# A helical minibinder against a Streptomyces WXG100 protein

The starting design was a 63-residue minibinder, two helices joined by a loop, lying along the helices of a WXG100 family type VII secretion target from Streptomyces. All structures and binding outcomes here were computed, and none was measured.

Target sequence: MSWSDFKVALGQLQAAVGSVNGEAGNIAGSMSSISGEFAKIGSAWQSPASMTLQEVQEWFARSSSDLHALLEDVGRRLQVAYDNYHQVETTNTGNLT

Starting design: SRRRRSLESILRLLRDAERSAAAIERIRRETGLLSDRLEEMVRRTEEIVREVRELVRAELAEA

Modelled complex:
Amino acid sequence: MSWSDFKVALGQLQAAVGSVNGEAGNIAGSMSSISGEFAKIGSAWQSPASMTLQEVQEWFARSSSDLHALLEDVGRRLQVAYDNYHQVETTNTGNLT
Amino acid sequence: SRRRRSLESILRLLRDAERSAAAIERIRRETGLLSDRLEEMVRRTEEIVREVRELVRAELAEA
Repeated sequence: MSWSDFKVALGQLQAAVGSVNGEAGNIAGSMSSISGEFAKIGSAWQSPASMTLQEVQEWFARSSSDLHALLEDVGRRLQVAYDNYHQVETTNTGNLT
Repeated sequence: SRRRRSLESILRLLRDAERSAAAIERIRRETGLLSDRLEEMVRRTEEIVREVRELVRAELAEA
């Protein structure tokens, strides 16, 4: 793989990470808004299921937090790979000057 | 009613989350980006959406 091909692939990867982060932000925003809607329901919740509204809200908050943790892990790993590419390229350039 | 309006809003927000999860899945497939972690994220989102949708539909239908 040439340097040019590698740079194009890394740029495409970086753009994909940005798009994933944007969509994950949309999911996070939706989850936050859903939590607000559950809070508005309050005393009007008359579930035939075994769960109270509070139990639903707590389960939902935990589930969405776990989802955010997964995205952050992916973002960290990709940032490290990108930084390592730039660090190697900077070192090689400096050595040649 | 306020209750019905809130439950219907939740259904719309679940559709928004579901569409974003589908977009992430397309990006994962098109780029090969760390498929196991992203696949898990998409799968978890769909699980949350399905479970919340079931709860909300039960409340709306009183079933």

The binder's first helix ran from target Ala44 to Ala16, setting Ile10, Leu13 and Leu14 against target Ile34. Its loop placed Leu33 against target Leu13 and Leu78, and its second helix returned past target Leu70, Phe60 and Trp59 to the target loop around Trp45. Each round changed binder residues in the template, meaning the best design so far, and was judged against it.

1. The opening round changed leucine 14 to tyrosine, arginine 44 to alanine and isoleucine 48 to glycine. Leu14 had touched target Ile34, Arg44 had met target Ser63 and Leu67, and Ile48 had nestled among target Met31, Phe60 and Ser63. The variant was far inferior by the score. Tyr14 kept its partner, but Ala44 and Gly48 offered almost no contact, so stripping the second helix was the likeliest cost.

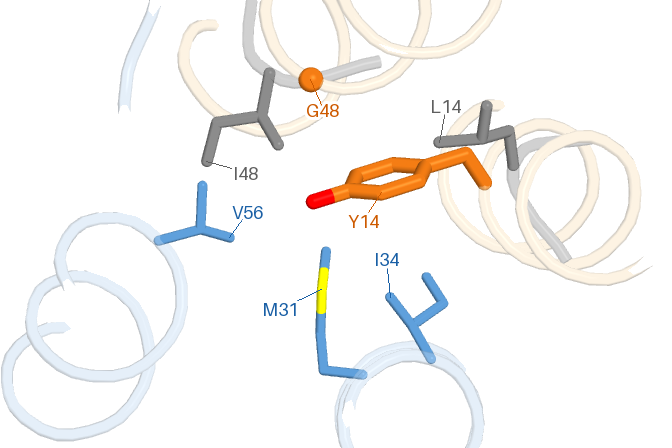
Isoleucine 48 to glycine and leucine 14 to tyrosine near target Met31, Ile34 and Val56, with the old binder overlaid on the new pose (old side chains gray, new orange, target blue). In every panel, a dashed line is a polar contact in that particular model; some don't hold up in repeat predictions, and the text doesn't count them.

2. Serine 6 to alanine came with glutamate 59 to proline. Ser6 had hydrogen-bonded to target Glu37, and Glu59 to the backbone of target Ser47. The predicted effect was positive, and this became the template. Both bonds disappeared, while Ala6 stayed against target Ile41 and Pro59 lay on target Trp45 and Gln46. Alanine's preference for helices may have helped, though neither change was tested alone.

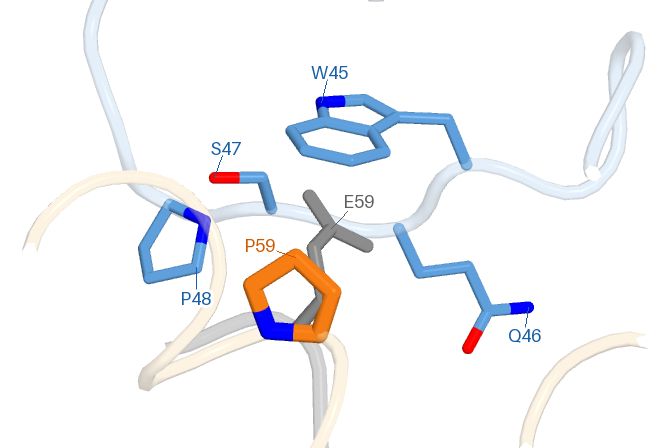
Glutamate 59 to proline beside target Trp45, Gln46, Ser47 and Pro48.

3. Glutamate 51 to arginine and valine 52 to alanine altered residues resting on target Trp59, with Val52 also reaching target Phe60. The score hardly moved, and the template stayed. Both replacements still met target Trp59. Ala52 fell short of target Phe60, but binder Val56 picked up target Phe38, perhaps compensating.

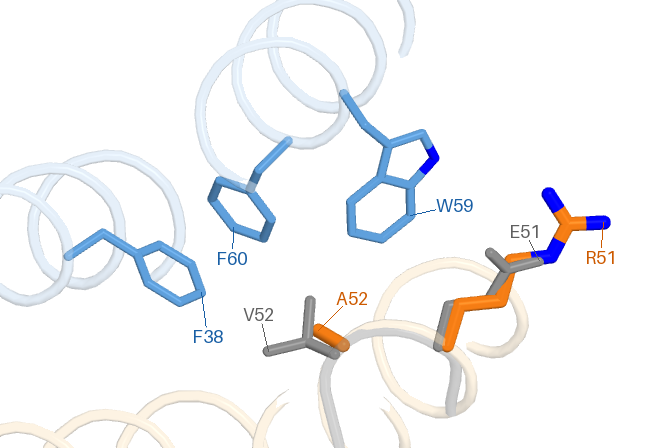
Valine 52 to alanine and glutamate 51 to arginine near target Phe38, Trp59 and Phe60.

4. This round combined leucine 33 to methionine, methionine 41 to tyrosine and arginine 44 to aspartate. Leu33 had touched target Leu13 and Leu78, Met41 had covered target Leu70, Leu71 and Val74, and Arg44 had bonded to target Ser63. The result was expected to be a weaker binder. The pose shifted, taking Tyr41 to target Ala24, Ile27 and Val56 and leaving Asp44 without a lasting partner. Possibly the rigid ring could not fit where flexible methionine had.

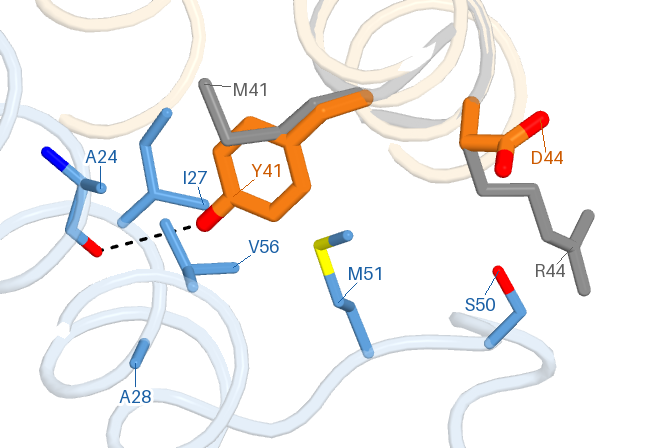
Methionine 41 to tyrosine and arginine 44 to aspartate near target Ala24, Ile27 and Val56, with the old binder overlaid.

5. The changes were serine 9 to alanine, serine 20 to aspartate and alanine 21 to isoleucine. Ser9 had touched target Glu37, Ser20 had hydrogen-bonded to target Glu23, and Ala21 had grazed target Ile27. The predicted effect was neutral, so none was kept. Asp20 still touched target Ile27 but traded the hydrogen bond for a like-charge encounter with target Glu23. The contacts did not explain why this was tolerated.

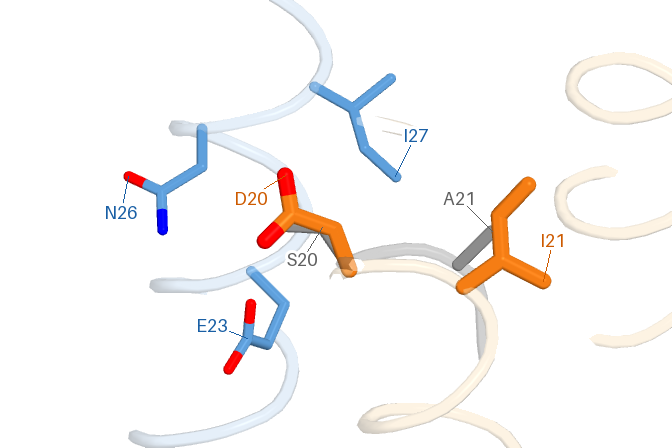
Serine 20 to aspartate and alanine 21 to isoleucine beside target Glu23, Asn26 and Ile27.

6. Isoleucine 27 to leucine accompanied methionine 41 to asparagine and glutamate 62 to aspartate. Ile27 had lain on target Ala16, Ser19 and Val20, and Met41 on the target's Leu70 patch, while Glu62 had skimmed target Gln46. The predicted effect was strongly negative, and the binder could not be placed reliably. Putting polar asparagine on a hydrophobic patch was one plausible cause.

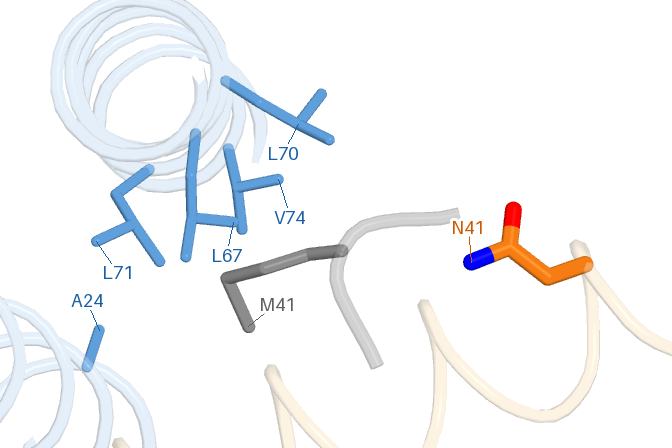
Methionine 41 to asparagine, overlaid on the earlier pose near target Leu70, Leu71 and Val74.

7. Serine 9 to alanine returned, with isoleucine 27 to arginine and isoleucine 48 to leucine. The old residues had faced target Glu37, the target's Val20 patch and its Phe60 pocket, respectively. The variant was about level by the score and was not adopted. Ala9 and Arg27 kept those partners, and Leu48 exchanged target Leu67 for Trp59. Arginine's hydrocarbon stem and leucine's similar bulk probably preserved the packing.

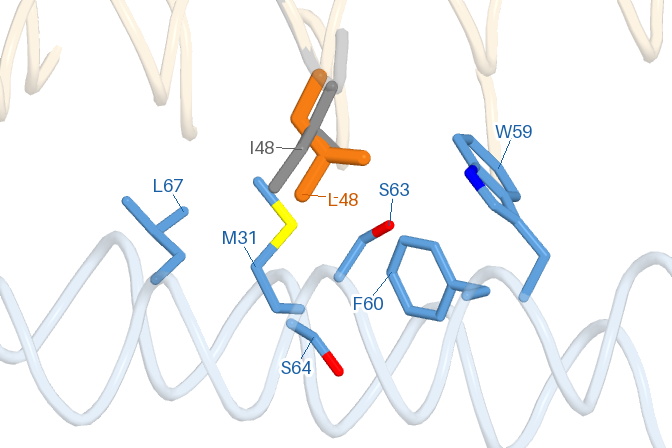
Isoleucine 48 to leucine among target Met31, Trp59, Phe60 and Ser63.

8. Threonine 31 to isoleucine was paired with glutamate 51 to leucine. Thr31 had only brushed target Ala16, while Glu51 had leaned on target Trp59. This design was expected to be a much weaker binder. No dependable arrangement emerged, so contacts offered no explanation, although both positions may have needed polar side chains to face water.

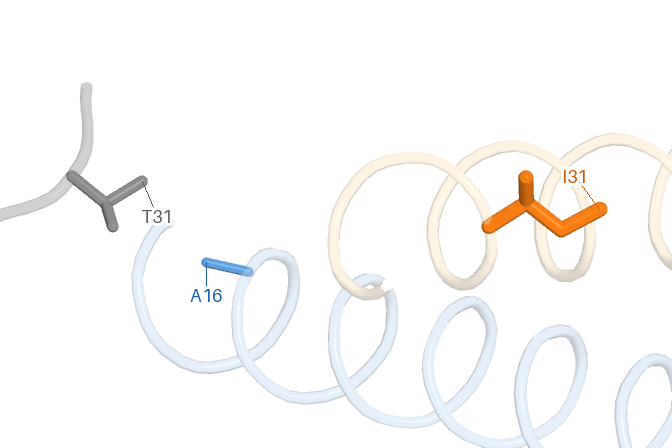
Threonine 31 to isoleucine, overlaid on the earlier pose near target Ala16.

9. Next came isoleucine 10 to phenylalanine and isoleucine 24 to threonine. Ile10 had sat among target Ile34, Glu37 and Phe38, and Ile24 against target Glu23. By the score the pair was far inferior, and its placement was uncertain. The ring might have crowded its site, or threonine might have weakened the helix and its packing.

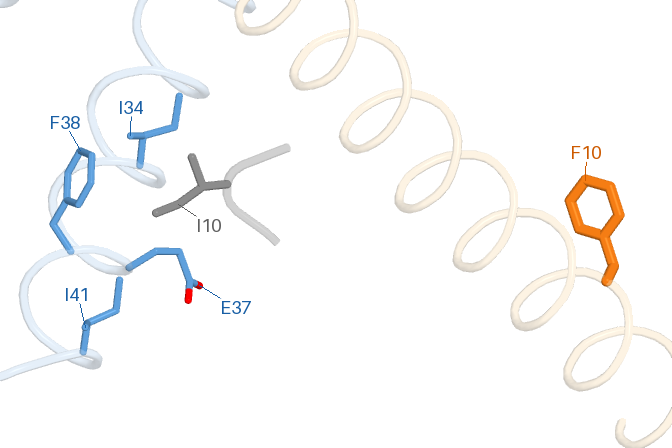
Isoleucine 10 to phenylalanine, overlaid on the earlier pose near target Ile34, Glu37 and Phe38.

10. Arginine 37 to lysine joined methionine 41 to arginine. Arg37 had formed a salt bridge with target Asp73 while lying close to the like-charged target Arg77, and Met41 had occupied the target's Leu70 patch. A large negative effect was predicted. Lys37 held no stable contact, and Arg41 turned up at target Trp59, suggesting that the hydrophobic patch would not accept a charge.

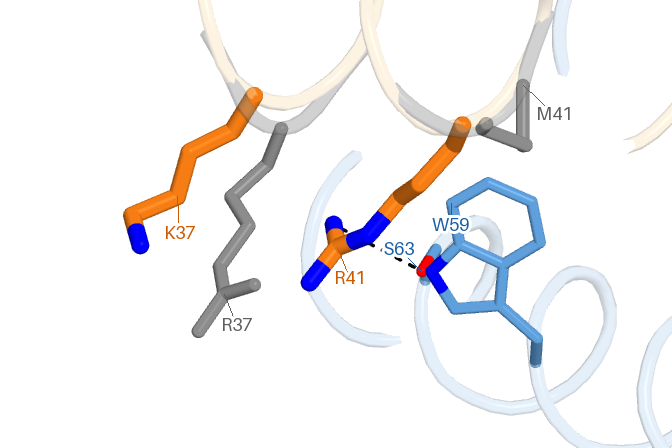
Methionine 41 to arginine and arginine 37 to lysine with target Trp59 and Ser63, the old binder overlaid.

11. Serine 20 to methionine and arginine 37 to methionine replaced the hydrogen-bond partner of target Glu23 and the salt-bridge partner of target Asp73. A much weaker binder was expected, and no trustworthy pose was found. Since aspartate had been tolerated at binder position 20, methionine's bulk seemed a likelier problem there than a missing bond, though the other change could have contributed.

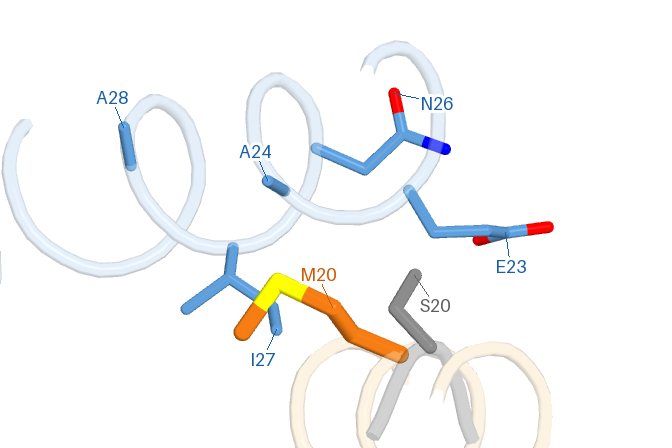
Serine 20 to methionine, overlaid on the earlier pose near target Glu23, Ala24 and Ile27.

12. This round made isoleucine 10 to valine and alanine 21 to valine. Ile10 had contacted target Ile34, Glu37 and Phe38, whereas Ala21 had scarcely reached target Ile27. Predicted binding was essentially unchanged, and the template remained. Val10 lost target Phe38 but held the others, and Val21 stayed peripheral, so a modest trim at position 10 appeared affordable.

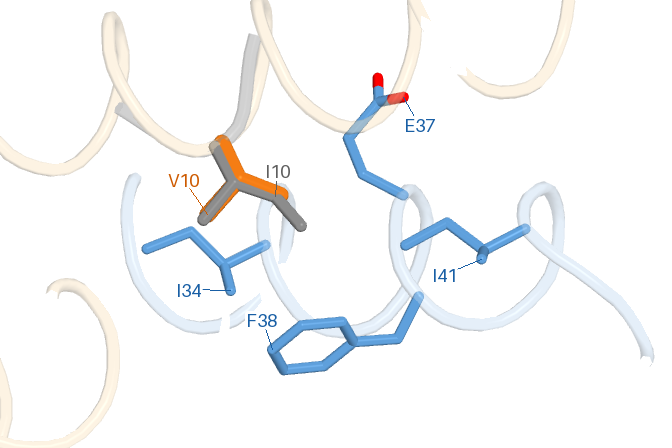
Isoleucine 10 to valine beside target Ile34, Glu37, Phe38 and Ile41.

13. Glutamate 40 to phenylalanine was tried with glutamate 62 to serine. Glu40 had rested on target Leu70, and Glu62 had lightly touched target Gln46. Neither superior nor inferior by the score, the variant was set aside. Phe40 met the same leucine and Ser62 had no regular partner, suggesting that both lay at the rim of the interface.

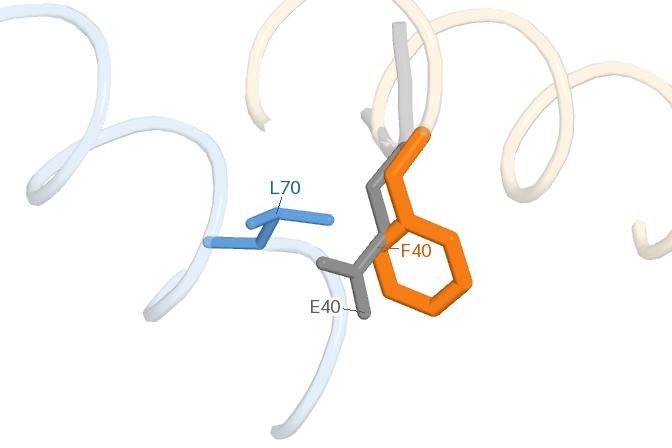
Glutamate 40 to phenylalanine beside target Leu70.

14. Leucine 33 to tryptophan, leucine 55 to phenylalanine and glutamate 62 to tyrosine arrived together. Leu33 had met target Leu13 and Leu78, Leu55 had met target Val56 and Trp59, and Glu62 had grazed target Gln46. The predicted effect was negative. Trp33 left target Leu78 for Ala9 and Tyr85, Phe55 left target Trp59 for Phe38, Thr52 and Leu53, and Tyr62 engaged nothing consistently. Binder Arg3 also lost target Ala44, so the larger rings may have disturbed the fit.

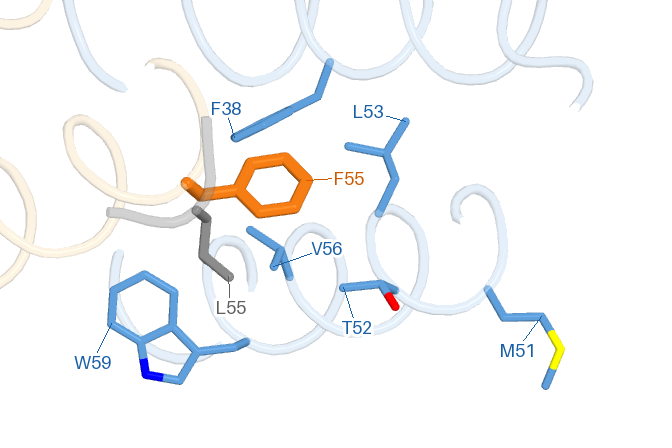
Leucine 55 to phenylalanine among target Phe38, Thr52, Leu53 and Val56.

15. Arginine 3 to histidine went with serine 9 to phenylalanine. Arg3 had touched target Ile41 and bonded to the backbone of target Ala44, while Ser9 had adjoined target Glu37. No real change in binding was predicted, and the template stood. His3 touched target Ala44 without the bond, and Phe9 stayed on target Glu37. Both sites were probably open enough to accept different shapes.

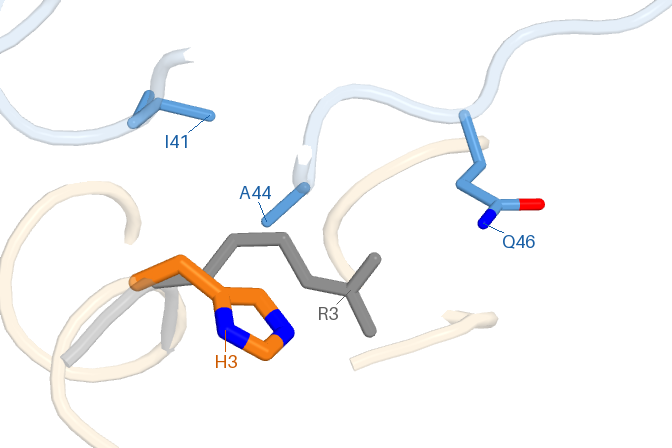
Arginine 3 to histidine near target Ile41, Ala44 and Gln46.

16. The changes were arginine 2 to tyrosine and serine 20 to isoleucine. Arg2 had lacked a consistent partner, while Ser20 had sat against target Glu23 and Ile27. The variant proved far inferior by the score and had no reliable pose. As only Ser20 had been in the interface, the result again suggested that a bulky hydrophobic residue fitted poorly there.

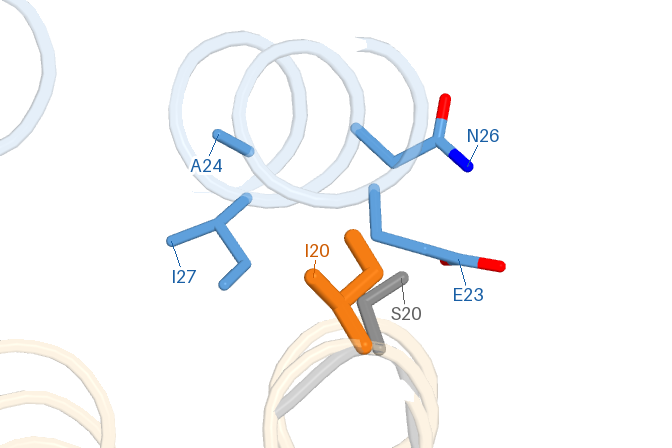
Serine 20 to isoleucine, overlaid on the earlier pose near target Glu23, Asn26 and Ile27.

17. Isoleucine 24 to histidine was combined with arginine 44 to tyrosine. Ile24 had touched target Glu23, and Arg44 had lain along target Leu67 while bonding to target Ser63. The predicted effect was sharply negative, with the binder's position left unresolved. Either ring might have been awkward where a non-aromatic side chain had fitted.

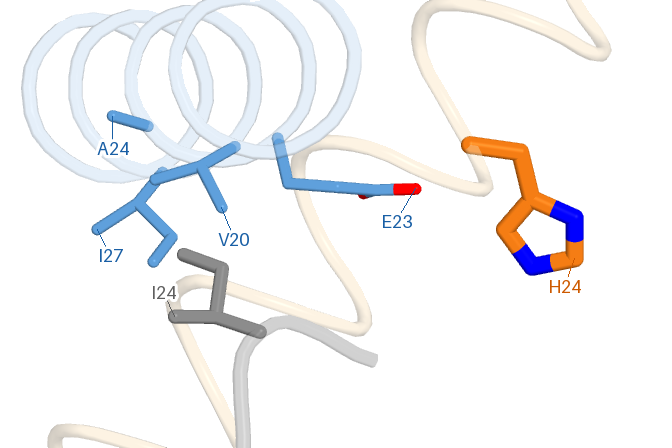
Isoleucine 24 to histidine, overlaid on the earlier pose near target Val20, Glu23 and Ile27.

18. This round made arginine 37 to aspartate, glutamate 51 to arginine and proline 59 to glutamate. Arg37 had paired with target Asp73 beside target Arg77, Glu51 had touched target Trp59, and Pro59 had lain on target Trp45 and Gln46. The design was expected to be a stronger binder and became the template. Asp37 formed a salt bridge with target Arg77 and touched target Val74, Arg51 stayed on target Trp59, and Glu59 bonded to the backbone of target Gln46 and Ser47. Turning repulsion into attraction at target Arg77 plausibly helped, as might the backbone bonds, but no change was isolated.

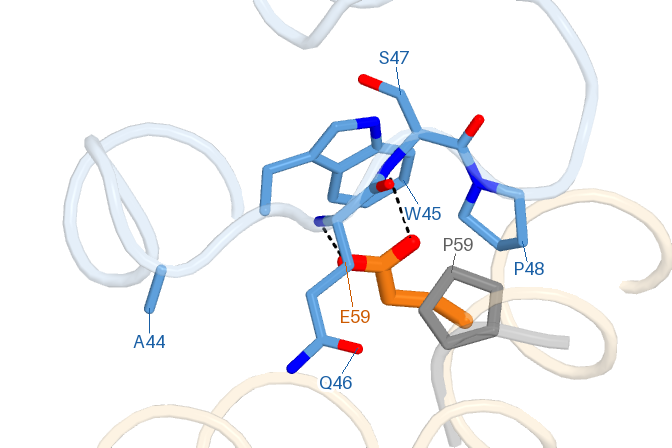
Proline 59 to glutamate beside target Trp45, Gln46 and Ser47.

19. Aspartate 16 to leucine came with leucine 33 to methionine and glutamate 62 to tryptophan. Asp16 had brushed target Ser30, Leu33 had touched target Leu13 and Leu78, and Glu62 had rested on target Gln46 and Pro48. The variant was inferior by the score. Leu16 reached target Ile27 and Trp62 kept the old partners, but Met33 moved to target Phe6, Ala9 and Tyr85. Binder Leu34 also lost target Arg77, pointing to a displaced binder loop as a possible cause.

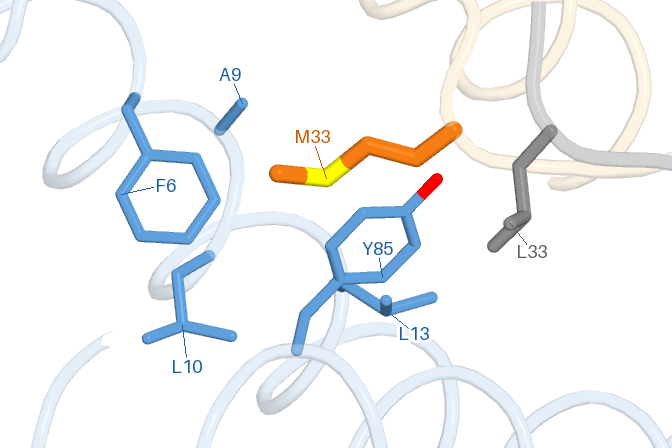
Leucine 33 to methionine near target Phe6, Ala9, Leu13 and Tyr85, with the old binder overlaid.

The best design overall came from round 18: SRRRRALESILRLLRDAERSAAAIERIRRETGLLSDDLEEMVRRTEEIVRRVRELVRAELAEA

It was far superior to the start by the score, and its interface was predicted with confidence. It carried serine 6 to alanine, arginine 37 to aspartate and glutamate 51 to arginine, with position 59 restored to glutamate.

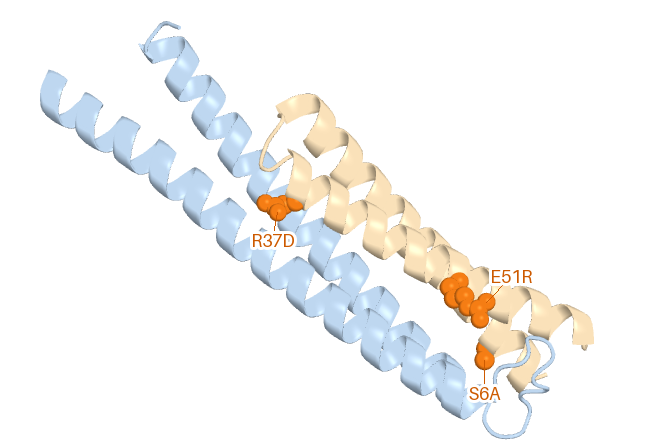
The final complex, with the target pale blue, the binder pale orange and side chains differing from the start as orange spheres.

The predictions favored a stripe of medium-sized hydrophobic side chains along the binder. Leu33 covered target Leu13 and Leu78, Met41 covered target Leu70, Leu71 and Val74, isoleucine or leucine at 48 sat by target Met31 and Phe60, and isoleucine or valine at 10 met target Ile34. Around this stripe, they favored a small polar residue at binder position 20, isoleucine at 24 and arginine at 44. The best combination also set binder Ala6 on target Ile41, Asp37 opposite target Arg77 and Glu59 against the backbone of the target's loop. Binder positions 3, 9, 21 and 40 tolerated substitution, and 51 accepted a long side chain of either charge.

Because changes always came in groups, what to avoid remained an inference. The predictions disfavored binders with bulky hydrophobic residues at 20, methionine or tryptophan at 33, or polar, charged or aromatic residues at 41, along with those that replaced Ile24 or Arg44 or removed the side chain at 48.